The target was a putative pre-16S rRNA nuclease. Its site combined a loop and the adjoining strand with the faces of nearby helices.

Target sequence: MICPGMDDFAAALPRVGALAGLDLGTKTIGVAVSDTLRGIATPLRTIRREKFSLDLADLMKTVAERQIAGFVLGLPVNMDGSEGPRAQSTRAFARNLEKLTPLPITFWDERLSTVAAERAMLEADLSRKRRAELVDHVAAGFILQGALDRLAHLGRAHG

The starting design, an 86-residue minibinder: SKLEKLQELLSEFLSKNKKRLERMGNEEKEKEVKKFLKKEAKKLKIEDIDVDKIVEKAKKVASKRGQLNIKLHDFIVGFRIYIAEQ

Predicted complex (target, then binder):
Amino acid sequence: MICPGMDDFAAALPRVGALAGLDLGTKTIGVAVSDTLRGIATPLRTIRREKFSLDLADLMKTVAERQIAGFVLGLPVNMDGSEGPRAQSTRAFARNLEKLTPLPITFWDERLSTVAAERAMLEADLSRKRRAELVDHVAAGFILQGALDRLAHLGRAHG
Amino acid sequence: SKLEKLQELLSEFLSKNKKRLERMGNEEKEKEVKKFLKKEAKKLKIEDIDVDKIVEKAKKVASKRGQLNIKLHDFIVGFRIYIAEQ
């Protein structure tokens, strides 16, 4: 179920349960997970993309092992609000993921946090191939943490 | 790896203590994280860990965000960068 905003996403979630954050690239999927109380995002791993069905099967193993209750996908919207090929691909991935799981799915607009600046900083500091793979799941951590902080804020405003 | 296990323990510690730690100033947060990492590293028999470097990585992350206050997540990112450099 793709939720249009964080309010709808929060309403669709169980009271407790870990969330997964995804940084979707053309060649990789960066994965981060939260604790069950949704306090801290931890970078987990980078999936090397092959075929959608294989990539999803790999992801769904993590979902089962960690008992994930929902997904947060980073949405790389341009600063002027327009959506380029990466944002379009992210939305397509979400529609395909929705076919395989009833879990809530939402987007995190990367302009709402420092995700782009944080990614650029990591890429500038890394000089080796293995460090580039680090960037993807650390970026997923930035995406997820931004969403966790927003969820916590919404909970305080409504509770 | 032992370092990855330590990172998981740090994440749990930060989440379980989130409200208490978020009320601290930067220096207190840094001391709490260093103390926790030193203690747990000894239990895991990690003898060559540089907790000062981990915290310095976290401070650099916070600085590049343009904020003086260190977020708890900054320690997770700093640790991840530290692991990648080993």

Each step altered the parent sequence, meaning the best design so far. The structures and binding effects, however plausible, were all computed and never measured.

## Step 1: E8→D

Binder E8, in helix 1, only grazed target R66. With E8→D logged, predicted affinity for the target improved. D8 formed a salt bridge with R66, suggesting that the shorter side chain placed its carboxylate better. Binder S15 also gained a hydrogen bond to the target's G39 backbone, and the backbone of binder A84 gained one to R130. The substitution was carried forward.

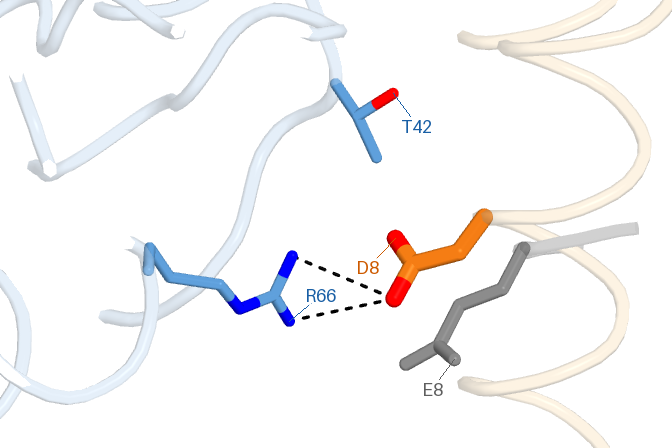
E8→D, with the old side chain in gray, the new one in orange, and target T42 and R66 in blue. Only one of the repeated predictions is pictured each time, with dashes for its possible hydrogen bonds; the description keeps to bonds found in a majority of the models.

## Step 2: I81→L

Binder I81, in helix 4, rested against target L122. With I81→L, the binder's modelled hold on the target was essentially unchanged. Leucine lay against target L134 instead, apparently trading one hydrophobic contact for a comparable one. I81 stayed.

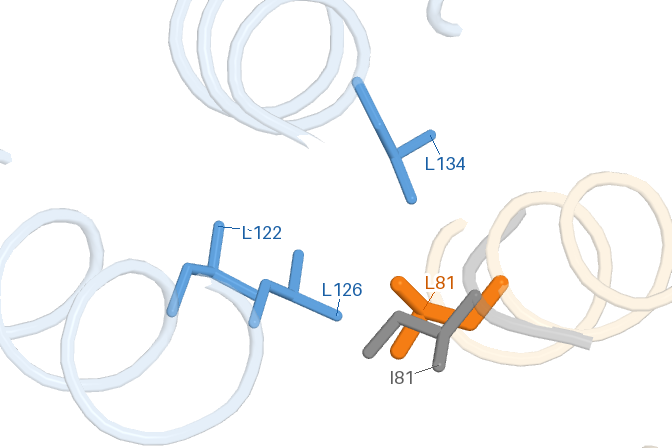
I81→L with target L122, L126 and L134.

## Step 3: Q7→H

Binder Q7, in helix 1, lay against target T42 and hydrogen-bonded to the P43 backbone. When Q7→H went ahead, the parent sequence remained the better predicted binder. Histidine only brushed those residues, and the salt bridge from binder D8 to R66 disappeared, although binder K71 gained one to D149. The less flexible ring probably could not reproduce glutamine's fit along the strand.

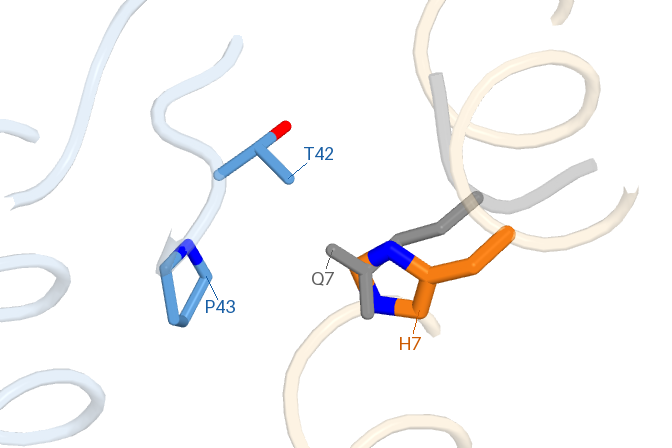
Q7→H with target T42 and P43.

## Step 4: Q7→R/S11→G

Binder Q7 touched target T42 and P43, while S11, a turn along the helix, met I40 and hydrogen-bonded to T42. The Q7→R/S11→G variant was predicted to bind more tightly than the parent sequence. R7 kept the T42 packing despite approaching the like charge of target R66, G11 made little contact, and binder R80 regained a contact with L134. Removing the serine side chain may have let the helix settle against the strand, but neither substitution was tested alone. Both were carried forward.

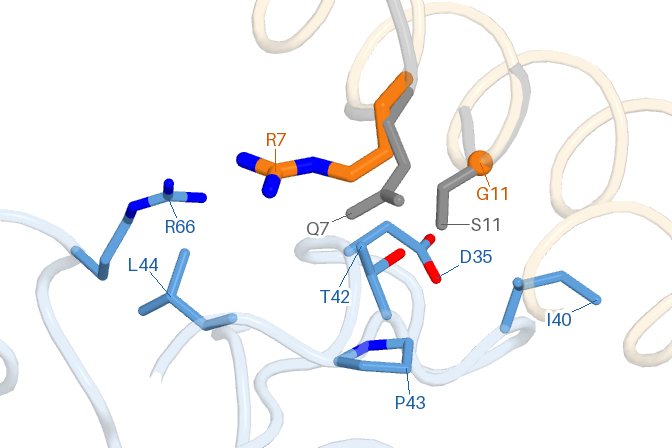
Q7→R/S11→G with target I40, T42, P43 and R66.

## Step 5: S15→W/H73→Q

Binder S15, in helix 1, nestled against the target loop, hydrogen-bonding to D35 and the G39 backbone. Binder H73, in helix 4, hydrogen-bonded to the A41 backbone and Q145 and lay against G141 and F142. Introduced together, S15→W/H73→Q were a large setback for predicted binding and were dropped. The binder could not be placed reliably, leaving its new contacts unknown. Tryptophan was plausibly too bulky for the serine's space, although this step could not separate the substitutions.

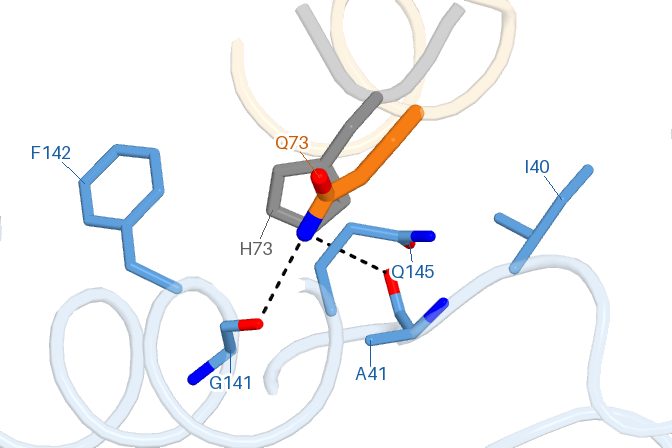
H73→Q with target I40, A41, G141, F142 and Q145.

## Step 6: K60→N/H73→V

Binder K60, in helix 3, scarcely reached target D125, whereas H73 spanned the strand at A41 and the helix at Q145. The takeaway for K60→N/H73→V was that computed binding held steady. N60 remained marginal, and V73 touched Q145 without histidine's hydrogen bonds. New packing between binder L72 and target I40 may have compensated. Neither substitution was kept.

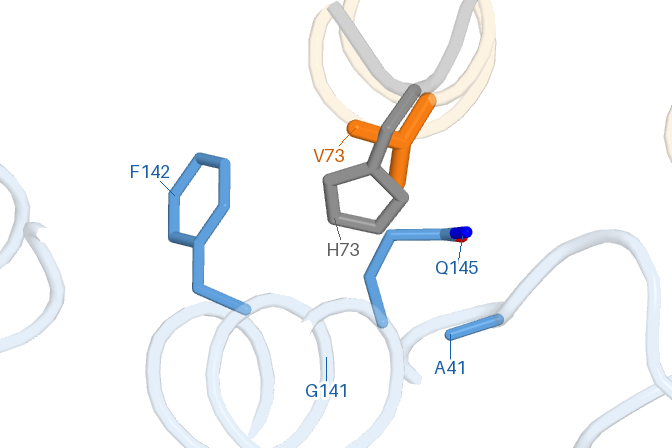
H73→V with target A41, G141, F142 and Q145.

## Step 7: K64→M/V77→I

Binder K64, in helix 3, touched target M121 and formed a salt bridge with D125; V77, in helix 4, sat against V138 and F142. With K64→M/V77→I logged, predicted affinity was maintained. M64 had no lasting contact, while I77 kept valine's partners and added target P43. Either the loss and gain offset each other or neither mattered much. The parent sequence stood.

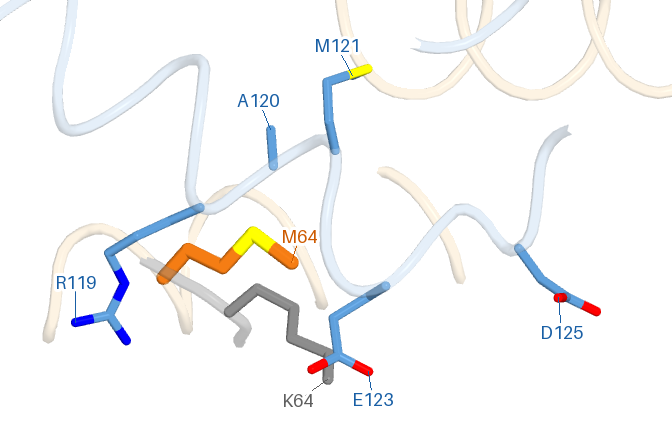
K64→M with target M121, E123 and D125.

## Step 8: G11→E/H73→L

Binder G11 lightly touched target I40 and T42, and H73 held its hydrogen bonds to A41 and Q145. With G11→E/H73→L, the modelled hold on the target loosened greatly, and the pair was discarded. E11 pressed on T42, L73 met F142 and Q145, and the binder shifted, separating its R7 from T42 and its D8 from R66. Since valine had been tolerated at position 73, crowding by glutamate seemed the likelier cause, though leucine could have contributed.

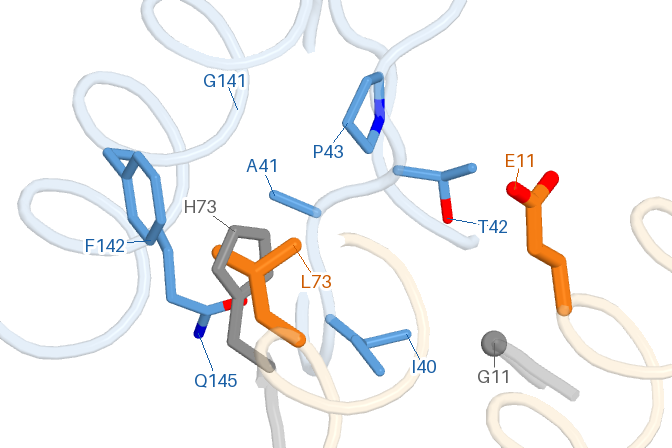
G11→E/H73→L with target I40, A41, T42, F142 and Q145.

## Step 9: H73→Q

Binder H73, which contacted target A41, G141, F142 and Q145, was now changed alone. Once H73→Q went ahead, the variant roughly matched the parent sequence as a predicted binder. Glutamine hydrogen-bonded to the G141 backbone and stayed against F142 and Q145, while binder L72 again reached I40. This tolerance implicated S15→W, alone or in combination, in the step 5 loss. H73 was retained.

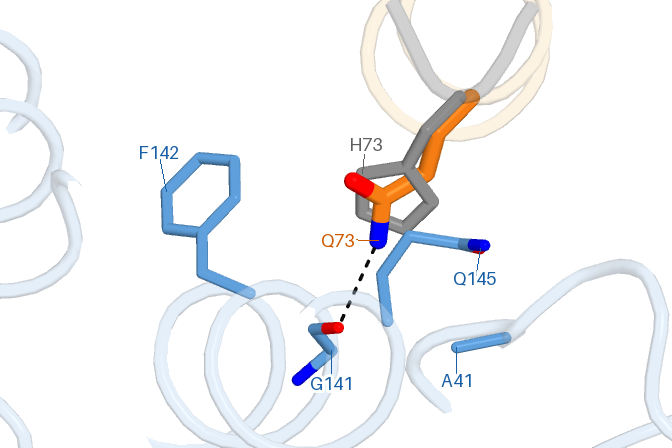
H73→Q with target A41, G141, F142 and Q145.

## Step 10: R7→V/S15→N

Binder R7 lay on target T42 near R66, and S15 hydrogen-bonded to D35 and G39. The R7→V/S15→N variant was predicted to bind far less tightly than the parent sequence and was set aside. No dependable arrangement of the complex emerged, so contacts could not explain the loss. Asparagine is polar but larger than serine and may have fitted the loop poorly; an effect of valine could not be excluded.

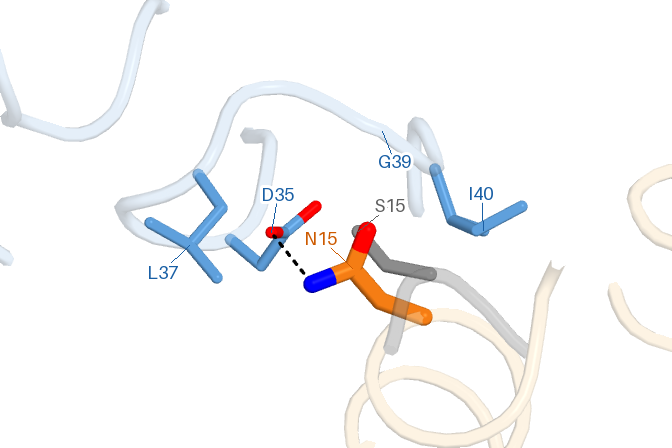
S15→N with target D35, L37, G39 and I40.

## Step 11: E12→L

Binder E12, in helix 1, had no persistent contact with the target. Introduced into this binder, E12→L was neutral for predicted binding. Leucine merely skimmed target D35, probably burying too little surface to matter. It was not adopted.

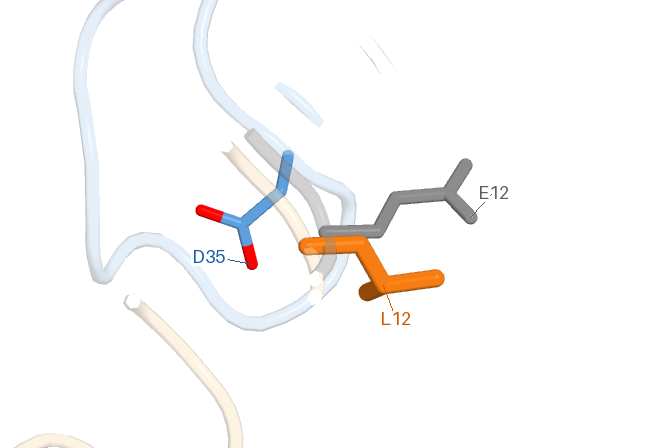
E12→L with target D35.

## Step 12: D8→P/H73→I

Binder D8 formed the salt bridge with target R66, and H73 linked A41 to Q145. The takeaway for D8→P/H73→I was that computed binding deteriorated. P8 lost touch with the target, I73 met F142 and Q145 without hydrogen bonds, and binder S15 lost its bond to G39. Proline removed the charge and may have distorted helix 1, although its effect was not separated from isoleucine's. Both were dropped.

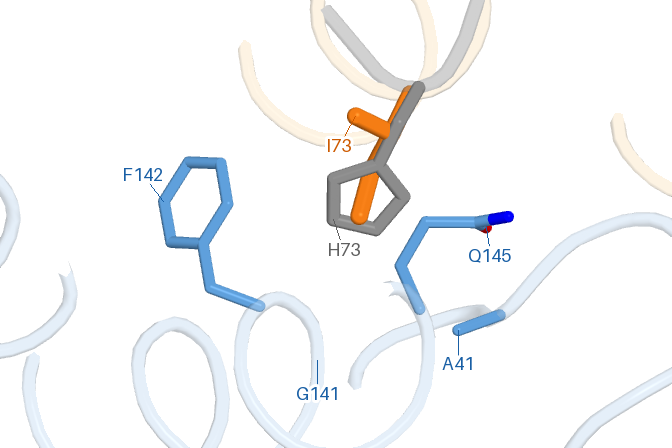
H73→I with target A41, G141, F142 and Q145.

## Step 13: R7→V/R80→Q

Binder R7 rested on target T42, while R80, in helix 4, lay along L134 and H137 and hydrogen-bonded to the latter. When R7→V/R80→Q went ahead, the parent sequence remained the better predicted binder. V7 hardly reached T42, and Q80 turned to target P43 and V138, hydrogen-bonding to the P43 backbone. Lost reach at either position could have been responsible. Because R7→V was shared with step 10, the milder loss here hinted that S15→N had contributed there.

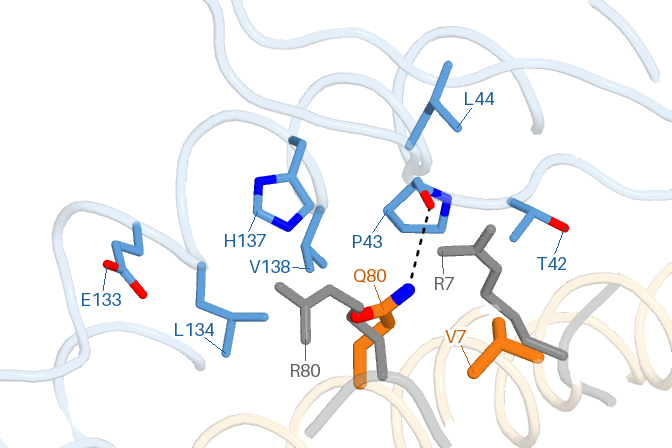
R7→V/R80→Q with target T42, P43, L134, H137 and V138.

## Step 14: K19→R/I76→A

Binder K19, in helix 1, made no stable target contact, and I76, in helix 4, leaned on I40 and T42. With K19→R/I76→A logged, predicted affinity improved. R19 also stayed clear of the target, A76 lightly touched the stretch from I40 to P43, and binder R80 gained packing against P43. The smaller side chain may have let helix 4 seat more comfortably, but alanine's contribution was not isolated. Both substitutions were carried forward.

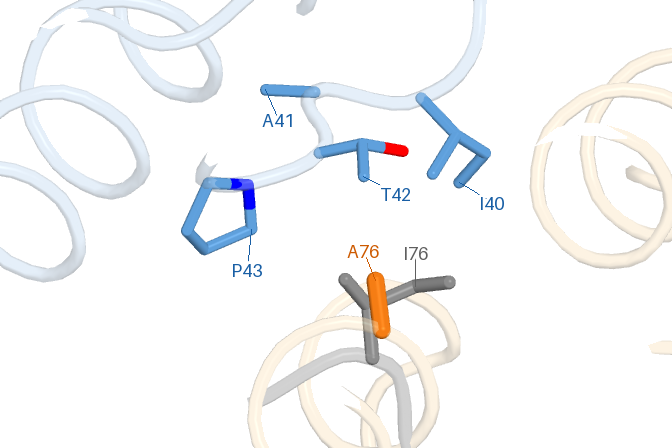
I76→A with target I40, A41, T42 and P43.

## Step 15: R7→I/S15→K

Binder R7 contacted target T42, and S15 still hydrogen-bonded to D35 and G39. With R7→I/S15→K, the modelled hold on the target loosened sharply, and the pair was rejected. I7 kept the T42 contact, while K15 lay across D35, L37 and G39 without serine's hydrogen bonds. Binder K18 and R80 also lost their bonds to G39 and H137, respectively. Although opposite in charge to D35, lysine was probably too long for this spot; isoleucine's share was unresolved.

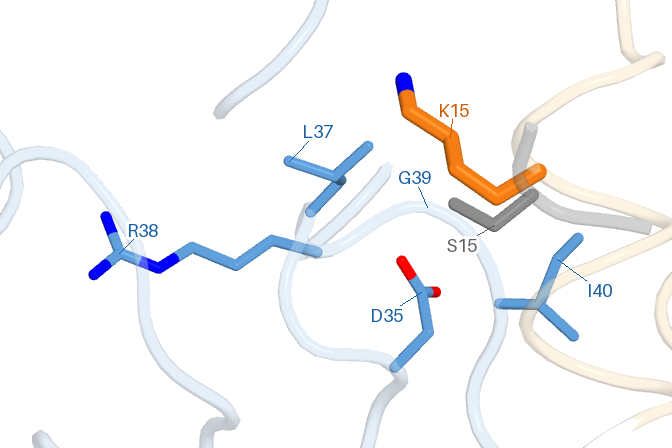
S15→K with target D35, L37, R38, G39 and I40.

## Resulting design

The best design came from step 14 and carried Q7→R/E8→D/S11→G/K19→R/I76→A. It was predicted to bind far better than the starting design, with a confidently modelled interface.

Final sequence: SKLEKLRDLLGEFLSKNKRRLERMGNEEKEKEVKKFLKKEAKKLKIEDIDVDKIVEKAKKVASKRGQLNIKLHDFAVGFRIYIAEQ

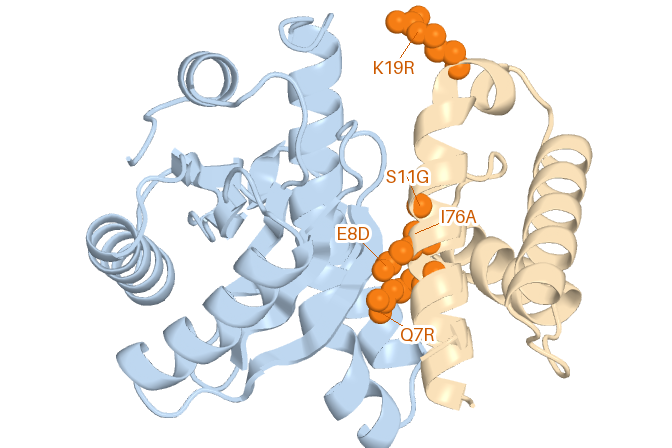
The final complex, with the target in pale blue, the binder in pale orange, and side chains differing from the start as orange spheres.

## What the predictions favored

Binder helices 1 and 4 carried the interface. On helix 1, the predictions favored aspartate at position 8, paired with target R66, and a small hydrogen-bonding serine at 15, facing D35 and G39. Every variant with a larger residue at 15 fared far worse, though each included a second substitution. Binder R7 lay against T42, while L14 covered I40 and K18 engaged G39 and D149; the latter two were never varied.

Small residues at binder positions 11 and 76 appeared to suit the target surface around I40 and T42, although each arrived as half of a pair. Helix 4 did well with a branched hydrophobic residue at 77 against V138 and F142, a long arginine at 80 reaching H137, and alanine at 84 beside L134. Binder H73 was well connected, yet variants with glutamine or valine there performed similarly.

The predictions argued against histidine at binder position 7 and, less directly, against bulk at 15, glutamate at 11, proline at 8, and shortening the arginines at 7 and 80 together.